# Side-chain changes in a minibinder against 1,4-dihydroxy-2-naphthoyl-CoA hydrolase

The target is 1,4-dihydroxy-2-naphthoyl-CoA hydrolase from Pseudomonadota, and the sequence used may represent one domain of it. The site consists mainly of β-strands, bordered by a helical patch and short loops.

Target sequence: MTQKAYETPIDIRYRDTDSMGHVSSPIYYDYMQSAYLEYMHDLLKLPKSEKLPHIMVKTSCDYVSQALYGDHLVVLSRVTKFGGKSFEMQHEMRLGDADGRVVANAASTHVMFDYEKQATYPVPDEFKTAVAALQEPVAMHEPA

The binder is a 78-residue miniprotein that meets this site with its N-terminal loop and first two helices.

Starting binder sequence: SVFSFPMSEEEMIEMLQANLLAYQYFKRDLEEAGDDDREEIEEELEDIRQYFQEVYEQALEQGLDNEEIEELYEALNQ

All structures and outcomes here are computed predictions, and none rests on a measured affinity. Each mutant is made from the incumbent, the best design so far, and is compared with it. Changes always refer to binder residues.

## The N-terminal loop and first helix

The double change p.Met7Ile/p.Asp29Glu is predicted to be very harmful. In the starting design, binder Met7 in the loop rests against target Tyr29, while binder Asp29 in the first helix forms a salt bridge with target Lys85 and a hydrogen bond to target Thr120. The mutant cannot be placed reliably on the target, so its contacts are unknown. Isoleucine adds a branch near the backbone and glutamate holds its charge farther out, and either could be responsible.

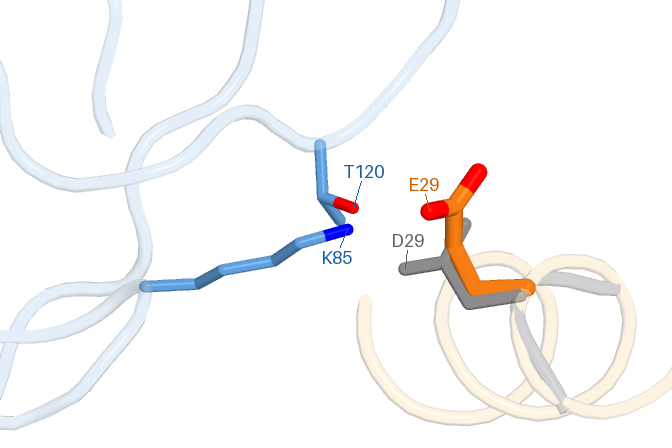
The p.Asp29Glu change, overlaid on the earlier design's pose near target Lys85 and Thr120, with the old side chain gray, the new one orange and target residues blue. These views use one predicted model apiece and draw its polar contacts as dashes; the description keeps to bonds found in a majority of the models.

With p.Phe5Trp, predicted affinity decreases sharply. Binder Phe5 sits among target Ser25, Tyr28, Cys61, Asp62 and Tyr63, with hydrogen bonds from its backbone to target Tyr29 and the Cys61 backbone. Tryptophan keeps contact with target Tyr28 and Cys61 and reaches Tyr29, Met32, Ser60 and Ala106, but those hydrogen bonds disappear, as do the ones made by binder Phe3 and Ser4. The larger ring probably cannot fit without displacing the loop from the target strand.

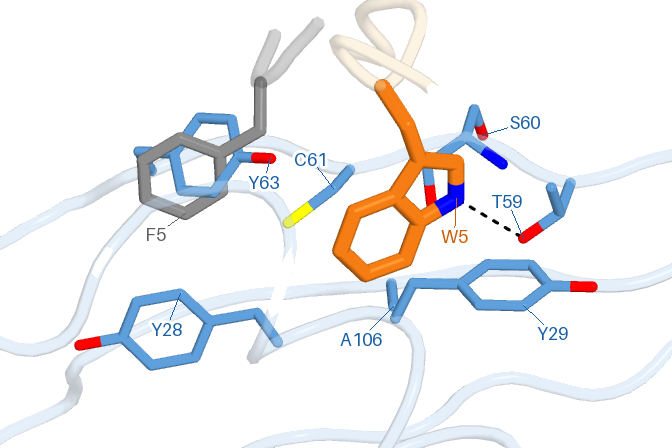
The p.Phe5Trp change among target residues including Tyr28, Tyr29, Cys61 and Tyr63.

The p.Asn19Glu mutant is much less likely to bind, by the model. Binder Asn19, in the first helix, lies against target Val57 and hydrogen-bonds to its backbone. No dependable bound arrangement emerges for the glutamate version. An amide can donate a hydrogen bond whereas a charged carboxylate cannot, so lost donor capacity, extra length or a poorly solvated charge may explain the result.

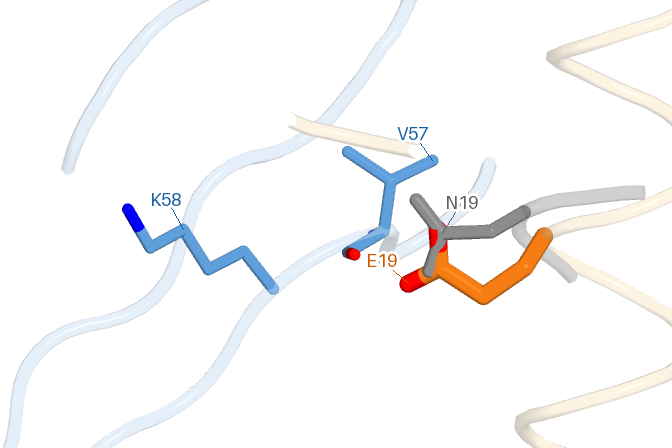
The p.Asn19Glu change beside target Val57 and Lys58.

Computed binding goes down steeply with p.Phe26Ser. The ring of binder Phe26, farther along the first helix, covers target Lys85, Val111 and Thr120, whereas serine makes no lasting contact. The loop also shifts, with binder Phe3 trading target Tyr63 for Cys61 as its backbone partner. The likely cost is lost nonpolar contact, which even lysine and threonine offer through their carbon atoms.

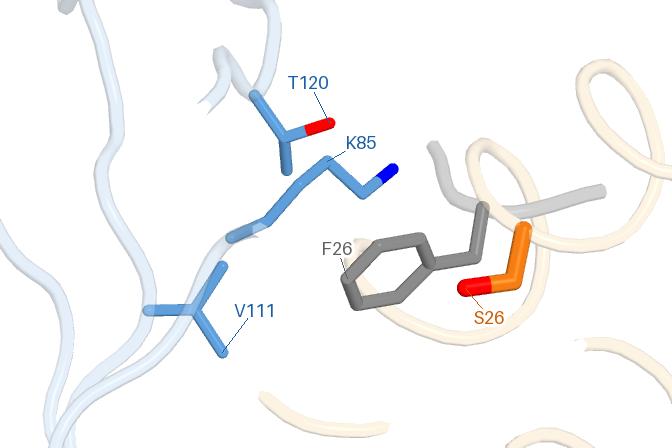
The p.Phe26Ser change with target Lys85, Val111 and Thr120.

For p.Phe3Trp/p.Phe26Asp, predicted affinity is far lower. Binder Trp3 leans on target Tyr63 but lacks the backbone hydrogen bond that Phe3 makes there, and binder Asp26 only grazes target Lys85. The hydrogen bonds from binder Ser4 to target Asp62 and from binder Phe5 to target Tyr29 also go. The two changes cannot be separated, although the serine mutant suggests that removing the ring at position 26 could suffice.

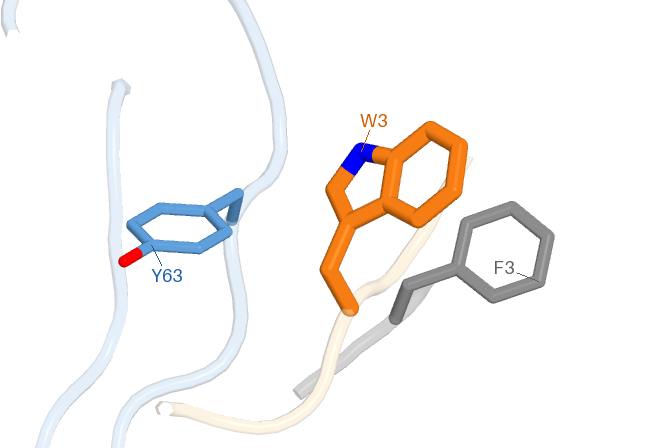
The p.Phe3Trp change next to target Tyr63.

## The helices over the target strands

The change p.Tyr51Phe is predicted to be strongly harmful, and the starting design remains the incumbent. Binder Tyr51, in the second helix, contacts target Val57 and Lys58 and hydrogen-bonds to the Thr59 backbone. Phenylalanine lies against the same residues but has no hydroxyl for that bond. The loop rearranges as well, breaking the hydrogen bonds of binder Phe3 and Ser4 to target Tyr63 and Asp62, so the cause need not be local.

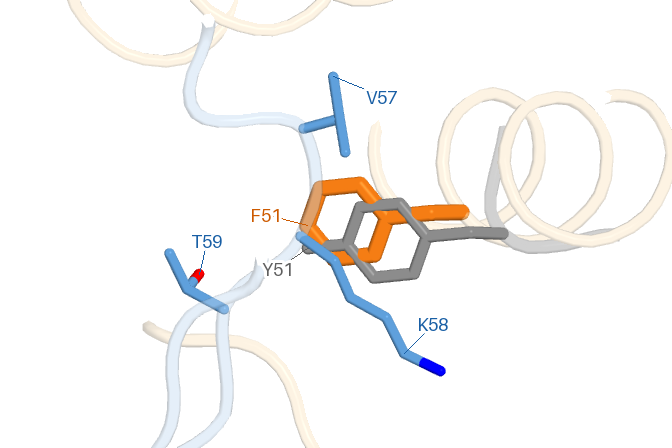
The p.Tyr51Phe change over target Val57, Lys58 and Thr59.

With p.Tyr25Leu, predicted affinity increases, and this mutant becomes the incumbent. Binder Tyr25, in the first helix, touches target Phe113 and Gln118 and hydrogen-bonds to the latter. Leucine gives up target Gln118 and settles against Phe113 and Thr120. A compact aliphatic group seems to suit this patch well enough to outweigh the lost hydrogen bond.

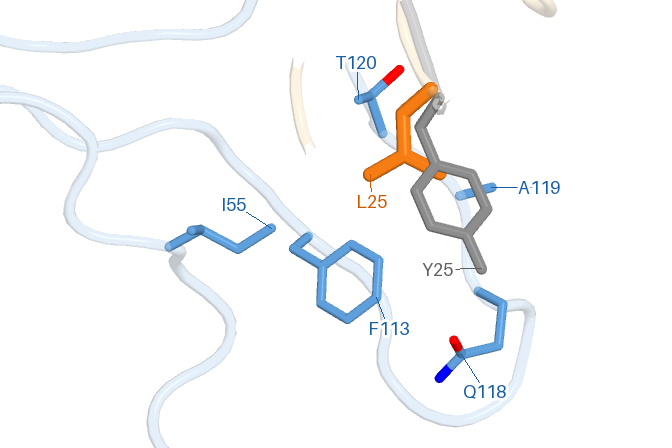
The p.Tyr25Leu change near target Ile55, Phe113, Gln118, Ala119 and Thr120.

At the same position, p.Leu25Phe makes computed binding go down by a wide margin. Phenylalanine retains contact with target Phe113 and Thr120 and adds Gln118 and Ala119. However, the neighbouring binder Phe26 loses target Thr120, and binder Phe5 loses target Asp62. Both aromatic residues fare worse than leucine, which suggests that a rigid ring fits less well here despite its greater reach. Leu25 stays.

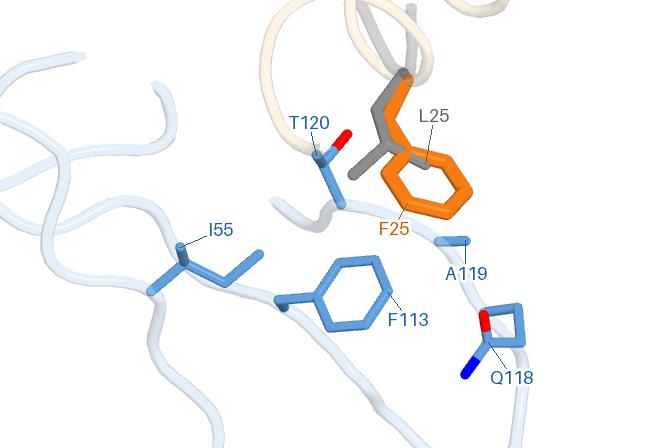
The p.Leu25Phe change near target Ile55, Phe113, Gln118, Ala119 and Thr120.

The change p.Tyr51Asn is predicted to be harmless, but brings no advantage and is not kept. Asparagine touches only target Lys58, giving up Val57 and the bond to the Thr59 backbone. Other residues of the second helix may compensate: binder Ile48 meets target Val57, binder Glu54 forms a salt bridge with target Lys58, and binder Glu44 hydrogen-bonds to the backbone of target Lys85.

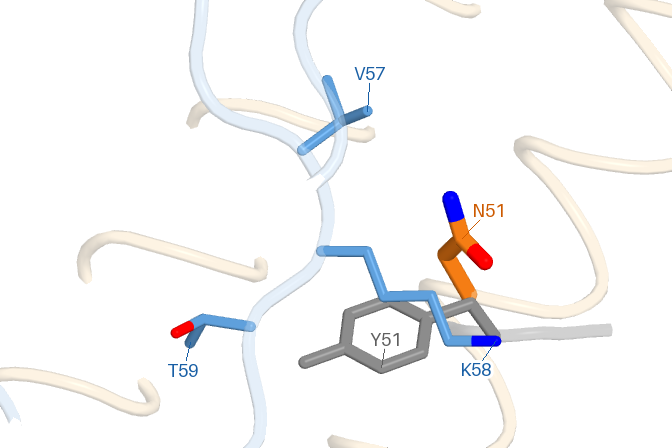
The p.Tyr51Asn change with target Val57, Lys58 and Thr59.

## The strand edge and its neighbours

For p.Ser4Glu/p.Phe5Met, predicted affinity is higher, and both changes join Leu25 in the incumbent. Binder Ser4 hydrogen-bonds to target Asp62, whereas Glu4 merely brushes that region. Binder Met5 preserves the backbone hydrogen bonds of Phe5 and its contacts with target Ser25, Tyr28, Cys61 and Tyr63, dropping Asp62. Flexible methionine may fit this pocket more easily, but the contacts show no clear gain and neither change is tested alone.

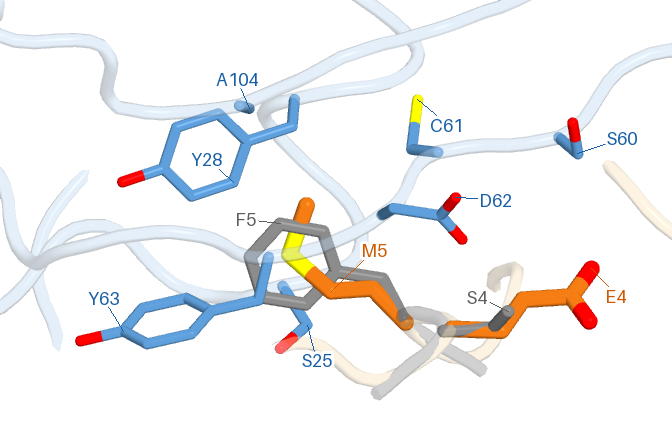
The p.Ser4Glu/p.Phe5Met changes among target residues including Ser25, Tyr28, Cys61, Asp62 and Tyr63.

Computed binding stays about level with p.Pro6Glu/p.Ala18Asn, so the incumbent stands. In the loop, binder Glu6 keeps proline's contact with target Ser25, adds Pro26 and makes a backbone hydrogen bond to Tyr63. In the first helix, binder Asn18 hydrogen-bonds to the backbone of target Met56, which alanine hardly reaches. Meanwhile binder Phe3 switches its backbone pairing from target Tyr63 to Cys61. Gains and losses may cancel, and a loop shift evidently does not always carry a penalty.

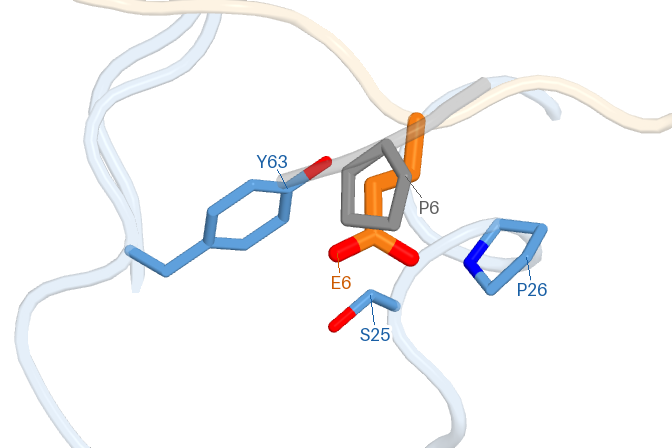
The p.Pro6Glu change beside target Ser25, Pro26 and Tyr63.

The p.Phe3Asn/p.Tyr51Phe mutant is about as likely to bind as the incumbent, by the model, and is not carried forward. Binder Asn3 loses the ring's contact with target Tyr63 but keeps the backbone pairing. Binder Phe51 stays against target Val57 and Lys58 without bonding to Thr59, and binder Ser1 gains a hydrogen bond to target Asp62. The lost contacts appear dispensable in this setting.

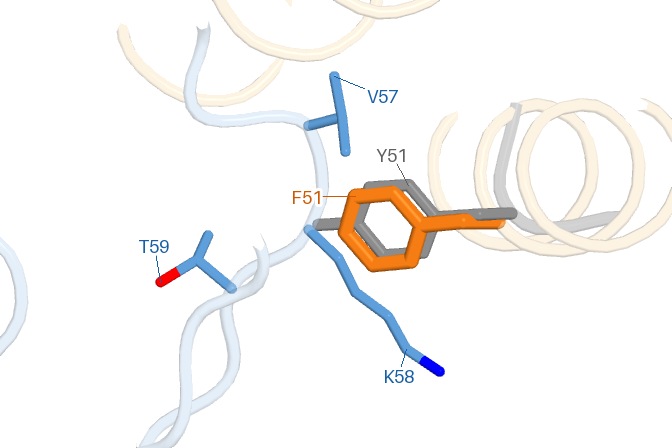
The p.Tyr51Phe change of the double mutant, with target Val57, Lys58 and Thr59.

Made alone in this incumbent, p.Tyr51Phe is predicted to be harmless, though it is not adopted. Again the ring keeps target Val57 and Lys58 and loses the Thr59 hydrogen bond. The same change is very costly in the starting design, where loop contacts rearrange, but here they hold. Its effect therefore depends on the rest of the binder, which now differs at positions 4, 5 and 25.

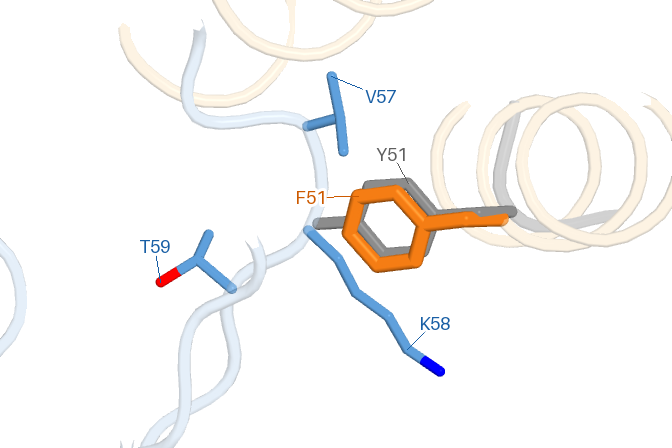
The single p.Tyr51Phe change with target Val57, Lys58 and Thr59.

On its own, p.Phe3Asn leaves predicted affinity essentially unchanged and the incumbent in place. Asparagine gives up side-chain contact with target Tyr63, while the backbone hydrogen bond, which needs no ring, survives. Target Asp62 gains a hydrogen bond from binder Ser1 but also lies near the negative charge of binder Glu4, and these effects may offset each other.

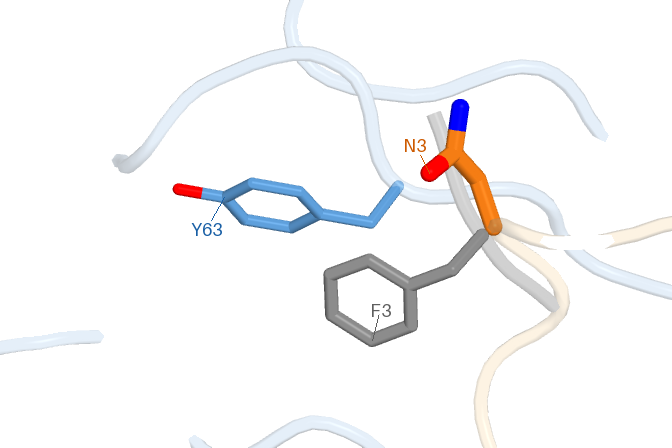
The p.Phe3Asn change beside target Tyr63.

## Helix and loop positions around the site

With p.Glu11Phe, computed binding holds roughly steady. Binder Glu11, early in the first helix, has no persistent partner in the incumbent. Phenylalanine reaches target Tyr29 and Thr59, and binder Met15 gains contact with target Val57. The contacts do not explain why this added nonpolar surface yields no benefit, and Glu11 is retained.

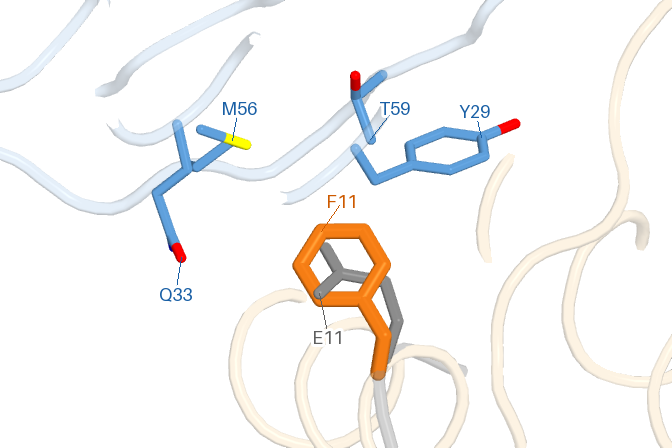
The p.Glu11Phe change with target Tyr29, Gln33, Met56 and Thr59.

The change p.Glu40Ser is predicted to be harmless, without displacing the incumbent. Binder Glu40, in the second helix, hydrogen-bonds to the backbone of Gly84 in a target loop, and the shorter serine finds no stable partner. That bond probably contributes little, as is common when water can satisfy the same groups.

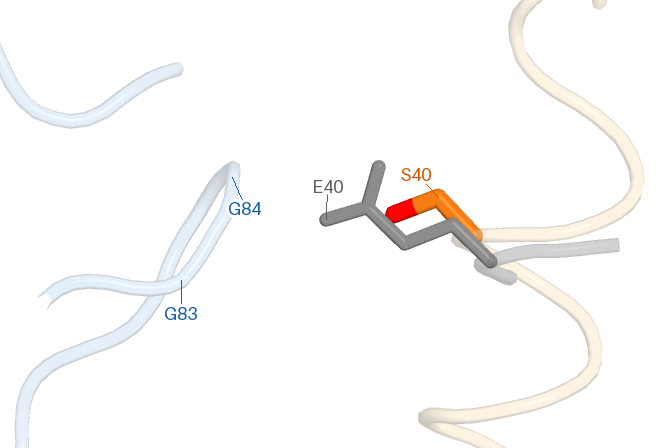
The p.Glu40Ser change near target Gly83 and Gly84.

For p.Phe3Thr/p.Glu11Asp, predicted affinity is about the same, and neither change is kept. Binder Thr3, like asparagine, maintains the backbone bond to target Tyr63 without the side-chain contact. Binder Asp11 lies near target Asp30, a potentially repulsive pairing absent from the incumbent, yet the mutant shows no clear net cost.

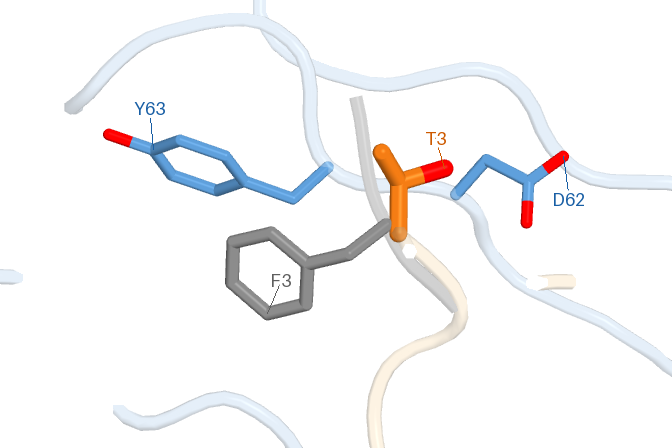
The p.Phe3Thr change beside target Asp62 and Tyr63.

Taken alone, p.Ala18Asn has little effect on computed binding and is set aside. Binder Ala18 only skims target Ile55, Met56 and Val57, whereas asparagine rests on Ile55 and hydrogen-bonds to the Met56 backbone. The new bond may simply repay the cost of removing water from the amide.

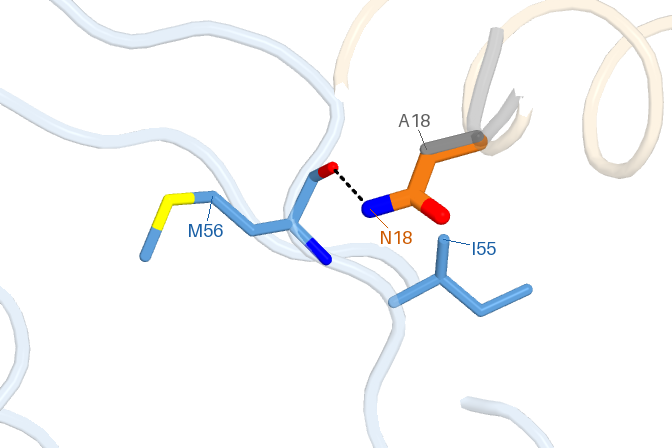
The p.Ala18Asn change with target Ile55 and Met56.

The p.Asp47Ser mutant is neither clearly more nor less likely to bind, by the model, and the incumbent is unchanged. Neither aspartate nor serine at this position in the second helix makes sustained contact with the target, which plausibly explains the indifference.

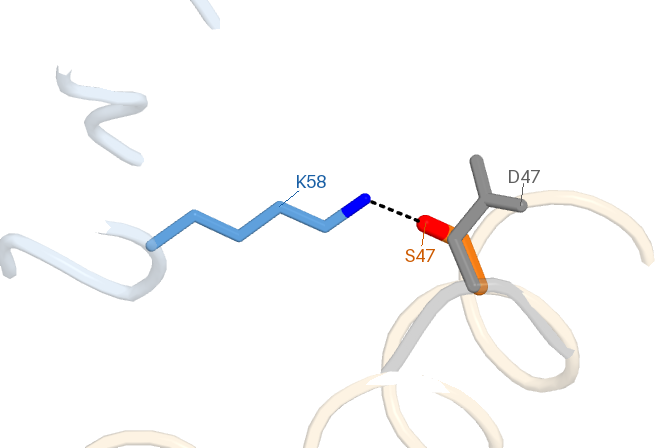
The p.Asp47Ser change with target Lys58.

## The whole interface

The best design overall carries p.Ser4Glu/p.Phe5Met/p.Tyr25Leu. Its predicted affinity is higher than that of the starting design, and its interface is modelled with confidence.

Final binder sequence: SVFEMPMSEEEMIEMLQANLLAYQLFKRDLEEAGDDDREEIEEELEDIRQYFQEVYEQALEQGLDNEEIEELYEALNQ

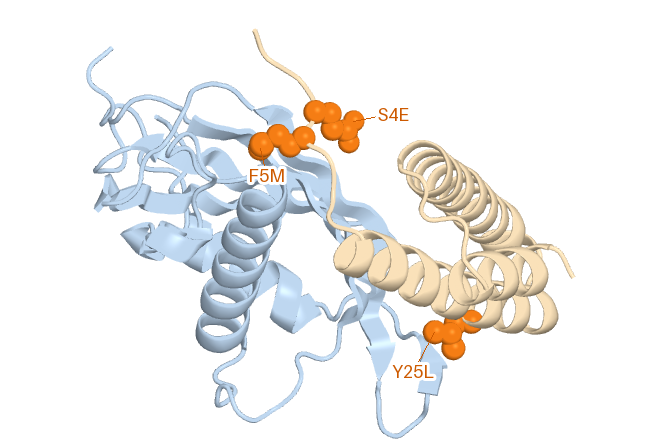
The final complex, with the target pale blue, the binder pale orange and the side chains that differ from the start as orange spheres.

The predictions favor a binder whose loop pairs its backbone with target Cys61 and Tyr63 and places a moderately sized hydrophobic side chain at position 5. Phenylalanine serves there, and methionine together with Glu4 does better. In the first helix, they favor the Asn19 amide against the target Val57 backbone, leucine at position 25 against target Phe113 and Thr120, and the Phe26 ring over target Lys85 and Val111. Binder Met15, Leu21 and Glu44 also contact the target, but their importance is untested.

Binder positions 3, 11, 18, 40 and 47 each tolerate at least one alternative, and extra contacts at 11 or 18 bring no predicted gain. Tyrosine is the safer choice at position 51, since tolerance of phenylalanine depends on the surrounding sequence. The predictions argue against tryptophan at 5, glutamate at 19, an aromatic ring at 25, a small polar residue at 26, and the combination of isoleucine at 7 with glutamate at 29.